# Fitting a minibinder to a helical face of Sulfurovum cytochrome c

This site on cytochrome c from Sulfurovum mixes leucines, methionines and aromatic rings with charged and polar side chains. A binder must cover the oily surface without burying polar groups that have no partner. The starting design is a 71-residue minibinder with two helices.

Target sequence: MKKALLMSVLVSGALFAQPEHFQPDRMKNMADMETAMSTIQKGFLYDNINVVKNGVKDLKRTVKHTESFMKEGVGENKINNKMYAQKQAVAISNMADEISATFAKGDRYSAANNYLLILSKCLSCHQTIRSW

Starting binder: DDFDDFDDAPVTPDDLRDFARLVEQFQRLMAANNSSSSSASSASSSSIRRRLRRTLRKLLRLAWRLLRALA

A model of the two together, with the target as the first chain:
Amino acid sequence: MKKALLMSVLVSGALFAQPEHFQPDRMKNMADMETAMSTIQKGFLYDNINVVKNGVKDLKRTVKHTESFMKEGVGENKINNKMYAQKQAVAISNMADEISATFAKGDRYSAANNYLLILSKCLSCHQTIRSW
Amino acid sequence: DDFDDFDDAPVTPDDLRDFARLVEQFQRLMAANNSSSSSASSASSSSIRRRLRRTLRKLLRLAWRLLRALA
């Protein structure tokens, strides 16, 4: 197909530069984040570093997208929620890296501790934004 | 108590407080386990490690329930 050459060039650029299916939809981002956290917990249960690492990777990716679904806002509550979500995203990403590092060392209690702290931050963010 | 539809119900403030409290307890047990392993008797050390594992299991079960409520 001759248009495959043009698609190859555009697709290559899009694959490297394009955000993967940028979705400001809050529900999809939360579902992906829940799936990532579930994957990490399964990794703990099966004692499988590759499952843990995959979940950590997906978690970091979905947490970085948190900012995008909070960009539109009215009033001070929306601004505060965006700043709060940004701070939580950085903290979660750092702790997710610690899960991979400590689990790889065989320190399951430290890996579990970081996982539990991440969940605490997820719940705190939901509590602040959703009024749990 | 065996309701599979729990993940549709909102998480209560008591659930969140319990989770935070158990995380702190887990961290205290981790610290106690590290400091008591050299001087404590085998029975005392076994008790701390047993509580550490039990607390972690409770936390992971609660975390699973809370995670389903987030979705």

All structures and binding effects here are computational predictions, and none is measured. Each variant is built on, and compared with, the incumbent, the best design so far. Substitutions are always in the binder.

## Leu52 to Pro, Ala63 to Leu, Ala71 to Met

Would these substitutions make predicted binding worse or better?

Much worse, with no reliable pose. In the incumbent, Leu52 rests on target Tyr109, Ala63 grazes target Gln41, Tyr115 and Leu119, and terminal Ala71 meets target Glu34. Proline may disrupt the second helix, or the larger side chains may crowd the interface.

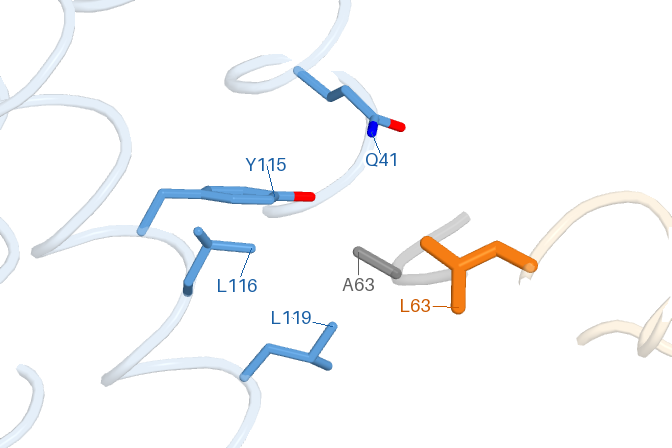
Ala63 to Leu, overlaid on the earlier pose near target Gln41, Tyr115 and Leu119, with the old side chain gray, the new orange and target residues blue. Here and below, any dashes link polar atoms that lie close in one sampled model; only those that persist from model to model count as bonds in the text.

## Val23 to Ala, Leu67 to Tyr

Is modelled binding preserved, improved or reduced by this pair?

Greatly reduced, and the binder's placement becomes uncertain. Val23 only brushes the target, while Leu67 lies against target Glu34, Met37 and Leu119. A tyrosine ring may fit poorly there, though trimming Val23 could also matter.

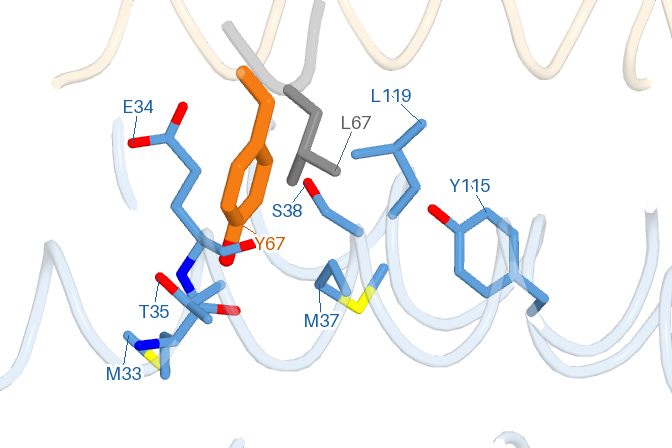
Leu67 to Tyr near target Glu34, Met37, Ser38 and Leu119.

## Ala69 to Phe, Leu70 to Asn

Do these changes raise, lower or preserve predicted binding?

They lower it sharply, leaving no dependable pose. Ala69 has no stable contact, but Leu70 covers target Leu123, His126 and Trp132. An amide plausibly suits that largely nonpolar patch badly, although phenylalanine may share the blame.

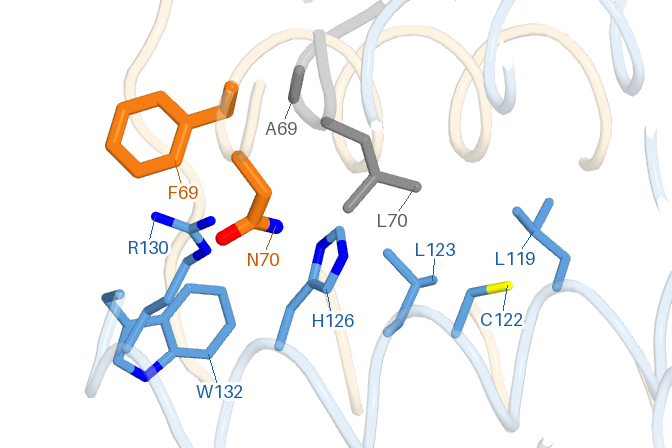
Leu70 to Asn and Ala69 to Phe near target Leu123, His126 and Trp132.

## Leu52 to Ile

What affinity change is expected from Leu52 to Ile?

A decrease. Both side chains touch target Tyr109, so the contacts do not explain it. Isoleucine branches closer to the backbone, which may suit the helix or the ring less well.

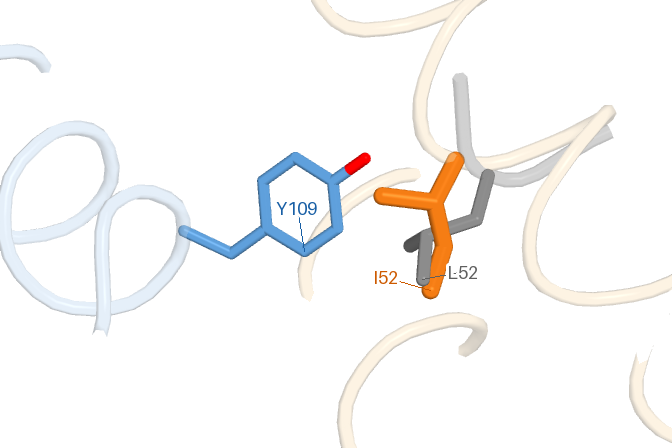
Leu52 to Ile beside target Tyr109.

## Gln27 to Ser, Leu52 to Ile, Arg68 to Tyr

Hypothetically, would this variant bind worse or better?

Far worse in the prediction, with no convincing pose. Gln27, in the first helix, hydrogen-bonds to target Asn113, which serine may be too short to reach. Ile52 is already unfavorable alone, and Arg68 has no lasting contact to lose.

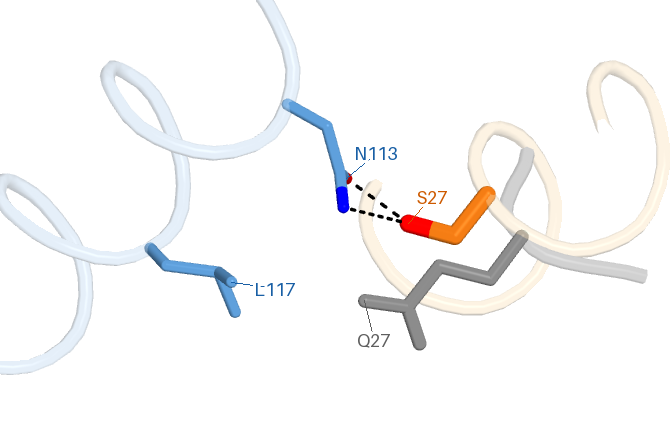
Gln27 to Ser near target Asn113 and Leu117.

## Asp4 to Gly, Ala69 to Leu

Following these substitutions, is computed binding preserved, improved or reduced?

Improved, and the variant becomes the incumbent. Unlike alanine, Leu69 reaches target Leu123 and Trp132, and its backbone hydrogen-bonds to target His126. Binder Leu70 trades target Leu123 for Glu34 and Cys122, while binder Leu67 leaves Glu34.

Added nonpolar coverage is a likely reason, since loop position 4 has no steady contact either way, but neither substitution is tested alone.

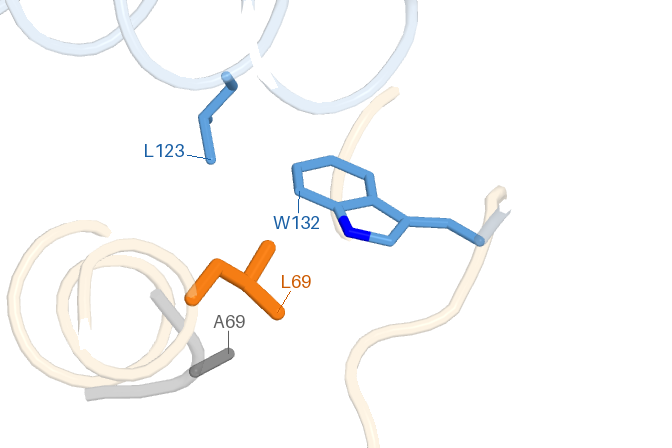
Ala69 to Leu beside target Leu123 and Trp132.

## Leu60 to Asn, Ala71 to Val

Does this pair raise, lower or preserve modelled binding?

It lowers it greatly, and no pose is trustworthy. Leu60, in the second helix, sits against target Gln41 and Tyr115, with a backbone hydrogen bond to Gln41. Asparagine probably gives up useful nonpolar surface, and valine may also disturb the terminus beside target Glu34.

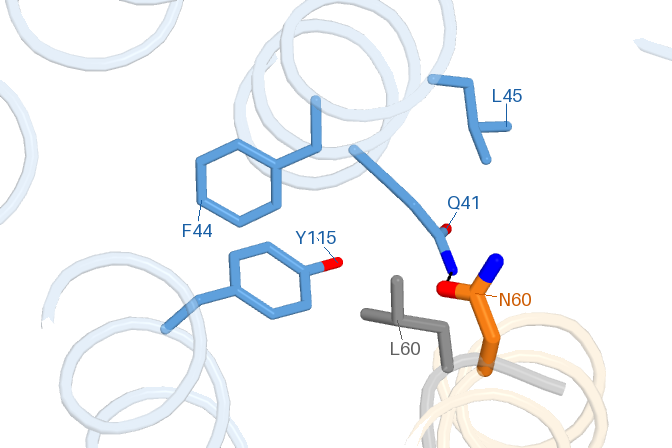
Leu60 to Asn near target Gln41, Phe44, Leu45 and Tyr115.

## Leu16 to Ala, Phe26 to Val, Leu69 to Tyr

What is the expected affinity change for this variant?

A large decrease, without a settled pose. Leu16 and Leu69 both touch target Trp132, and Phe26 spans target Tyr109, Asn113 and Leu116. Shrinking the first-helix side chains may leave gaps, while tyrosine may crowd its site.

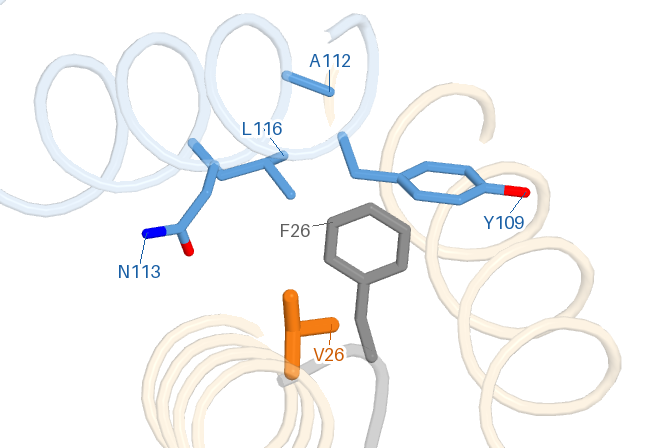
Phe26 to Val near target Tyr109, Asn113 and Leu116.

## Leu60 to Ile, Arg68 to Lys

Would these substitutions leave predicted binding worse or better?

Much worse. Ile60 merely grazes target Gln41, losing leucine's backbone hydrogen bond and its contact with target Tyr115. Binder Leu70 also slips off target Glu34. Position 68 skims Glu34 as either residue, so the shape at 60 is the likelier cause.

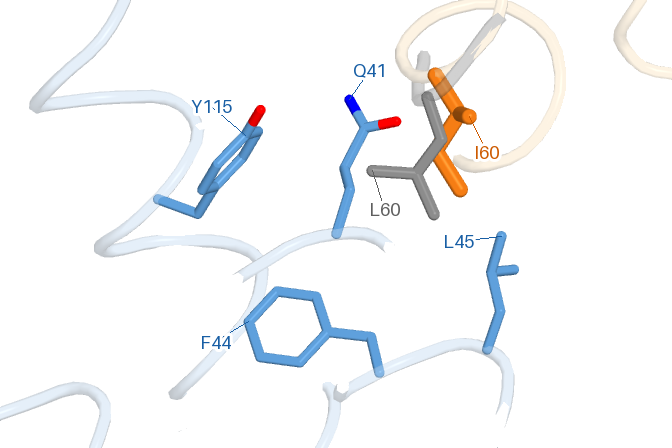
Leu60 to Ile near target Gln41 and Tyr115.

## Leu67 to Asn, Leu69 to Lys

Is predicted binding preserved, improved or reduced with both changes?

Roughly preserved, and the incumbent stays. Leu67 rests on target Met37 and Ser38, whereas Asn67 hydrogen-bonds to Ser38 and the backbone of target Glu34. Lys69 keeps target Trp132 but loses Leu123 and the bond to His126. Binder Leu70 picks up Leu123, and binder Leu60 loses target Tyr115. Gains and losses may cancel.

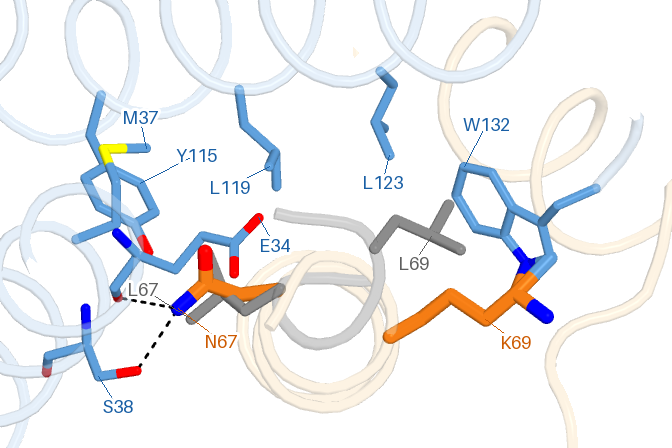
Leu67 to Asn and Leu69 to Lys near target Glu34, Ser38, Leu123 and Trp132.

## Arg49 to Asn, Leu67 to His

Do these substitutions raise, lower or preserve computed binding?

They lower it. His67 touches and hydrogen-bonds to target Glu34 but gives up leucine's packing on Met37 and Ser38, perhaps a poor trade, even though binder Phe6 gains target Leu45. Position 49 grazes target Tyr109 either way, but losing its charge could contribute.

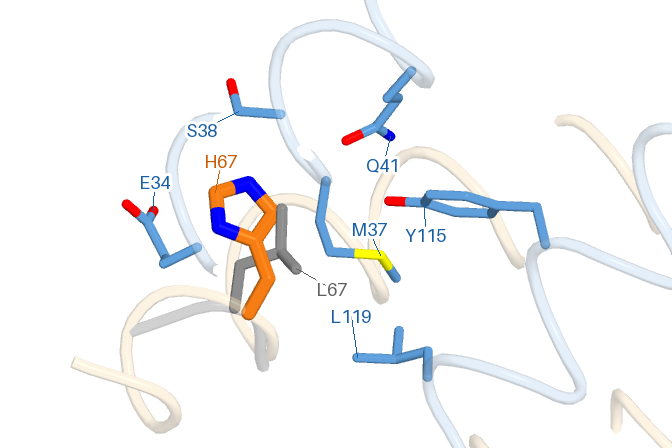
Leu67 to His near target Glu34, Met37 and Ser38.

## Leu67 to Lys

What affinity change is expected from Leu67 to Lys?

An increase, making this the incumbent. Lysine keeps leucine's contacts with target Met37 and Ser38, and adds a salt bridge to Glu34 and a hydrogen bond to Ser38. Its flexible carbon chain and charged tip appear to serve both the nonpolar and polar parts of this spot. Binder Phe6 also gains target Leu45, and binder Arg68 settles against Glu34.

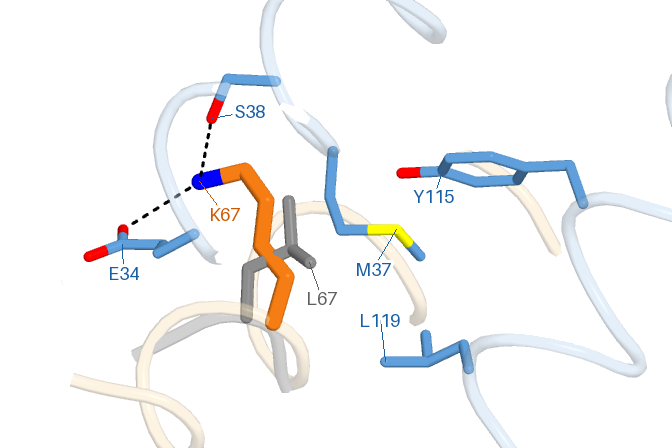
Leu67 to Lys beside target Glu34, Met37 and Ser38.

## Phe19 to Leu, Leu52 to Ile, Arg68 to Lys

Hypothetically, would this combination bind worse or better?

Far worse as modelled, with no reliable placement. Phe19, in the first helix, covers target Leu116, Leu119 and Ser120, which leucine may fill less fully. The unfavorable Ile52 and the change to Arg68, now against target Glu34, prevent singling out a cause.

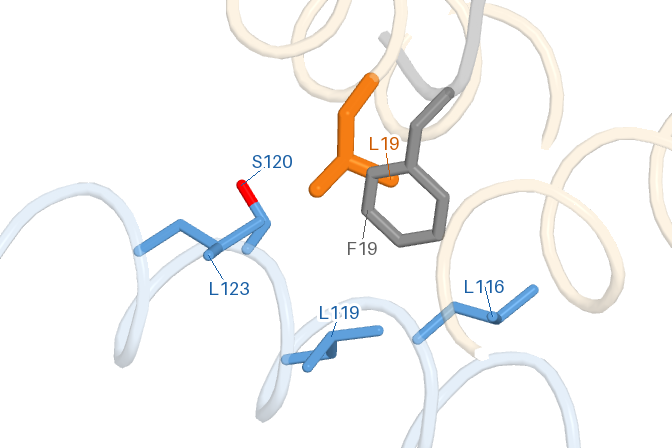
Phe19 to Leu near target Leu116, Leu119, Ser120 and Leu123.

## Asn33 to Phe

Does Asn33 to Phe leave predicted binding preserved, improved or reduced?

Essentially preserved, so it is not kept. Neither side chain at this first-helix position holds a contact, and the ring presumably has no target surface to cover.

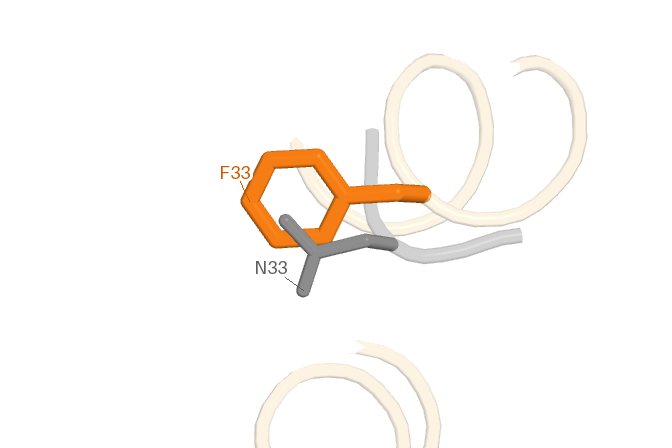
Asn33 to Phe, with no target residue close enough to draw.

## Phe26 to Leu, Ser39 to Ala, Leu60 to Phe

Do these changes raise, lower or preserve modelled binding?

They raise it, and all pass into the new incumbent. Phe60 retains leucine's contacts with target Gln41 and Tyr115 and extends to Phe44, Ala112 and Leu116. Leu26 keeps target Asn113 but releases Tyr109 and Leu116, and loop position 39 stays out of contact. Binder Phe3 gains target Ala112, while binder Lys67 loses target Met37.

A ring filling the largely nonpolar pocket at 60 is a plausible explanation, though no variant isolates it.

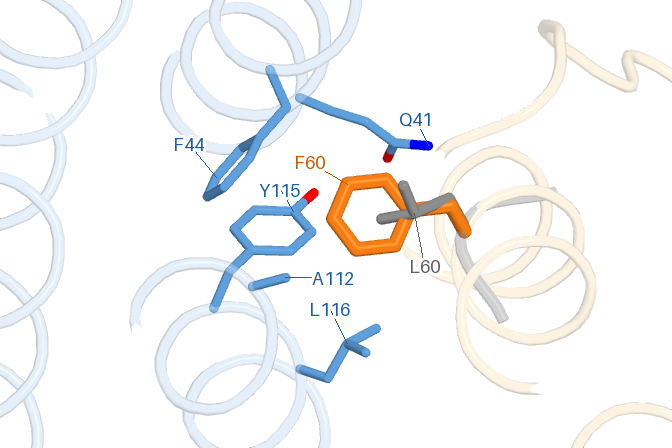
Leu60 to Phe among target Gln41, Phe44, Ala112, Tyr115 and Leu116.

## Asn34 to Arg

What is the expected affinity change for Asn34 to Arg?

None to speak of, and the incumbent stands. This first-helix position has no steady target contact before or after. Binder Phe6 gains target Tyr46, without evident benefit.

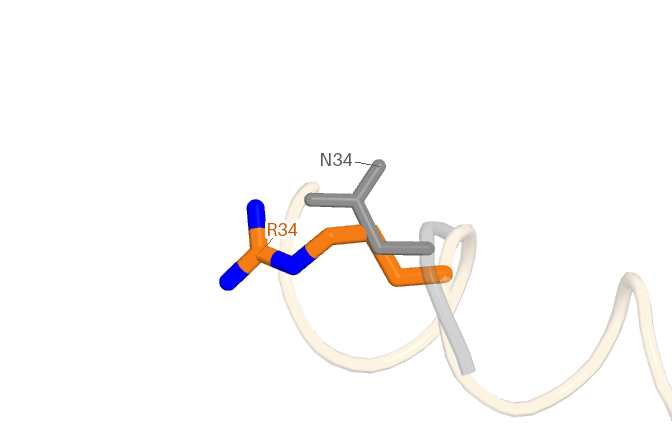
Asn34 to Arg, with no target residue near enough to show.

## What this target wants from a binder

The best design carries Asp4 to Gly, Phe26 to Leu, Ser39 to Ala, Leu60 to Phe, Leu67 to Lys and Ala69 to Leu. It is predicted to bind far better than the start, with a confidently modelled interface.

Final binder: DDFGDFDDAPVTPDDLRDFARLVEQLQRLMAANNSSSSAASSASSSSIRRRLRRTLRKLFRLAWRLKRLLA

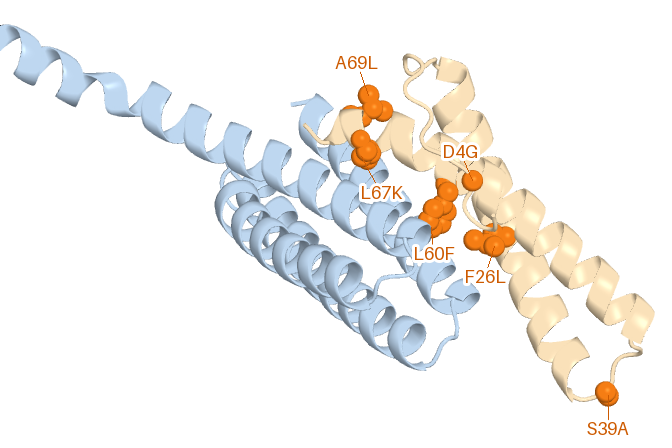
The final complex, with the target pale blue, the binder pale orange and side chains that differ from the start as orange spheres.

The predictions favor a nonpolar center. Binder Phe19, Leu59, Leu66 and Leu69 cover the target's stripe of Leu116, Leu119 and Leu123, and Phe60 fills the space by target Phe44 and Tyr115. Binder Leu52 and Leu56 rest on target Tyr109, and Leu70 on target Met33 and Cys122.

Around that center, they favor matched polar partners: binder Lys67 with target Glu34 and Ser38, binder Gln27 with target Asn113, and binder Asp2 with target Arg108. Of these, only Lys67 is tested alone.

They disfavor isoleucine at binder position 52 and, on evidence from combined substitutions only, proline at 52, isoleucine or asparagine at 60, rings at 67 and asparagine at 70. The substitutions at binder positions 33 and 34, away from the target, offer no predicted gain.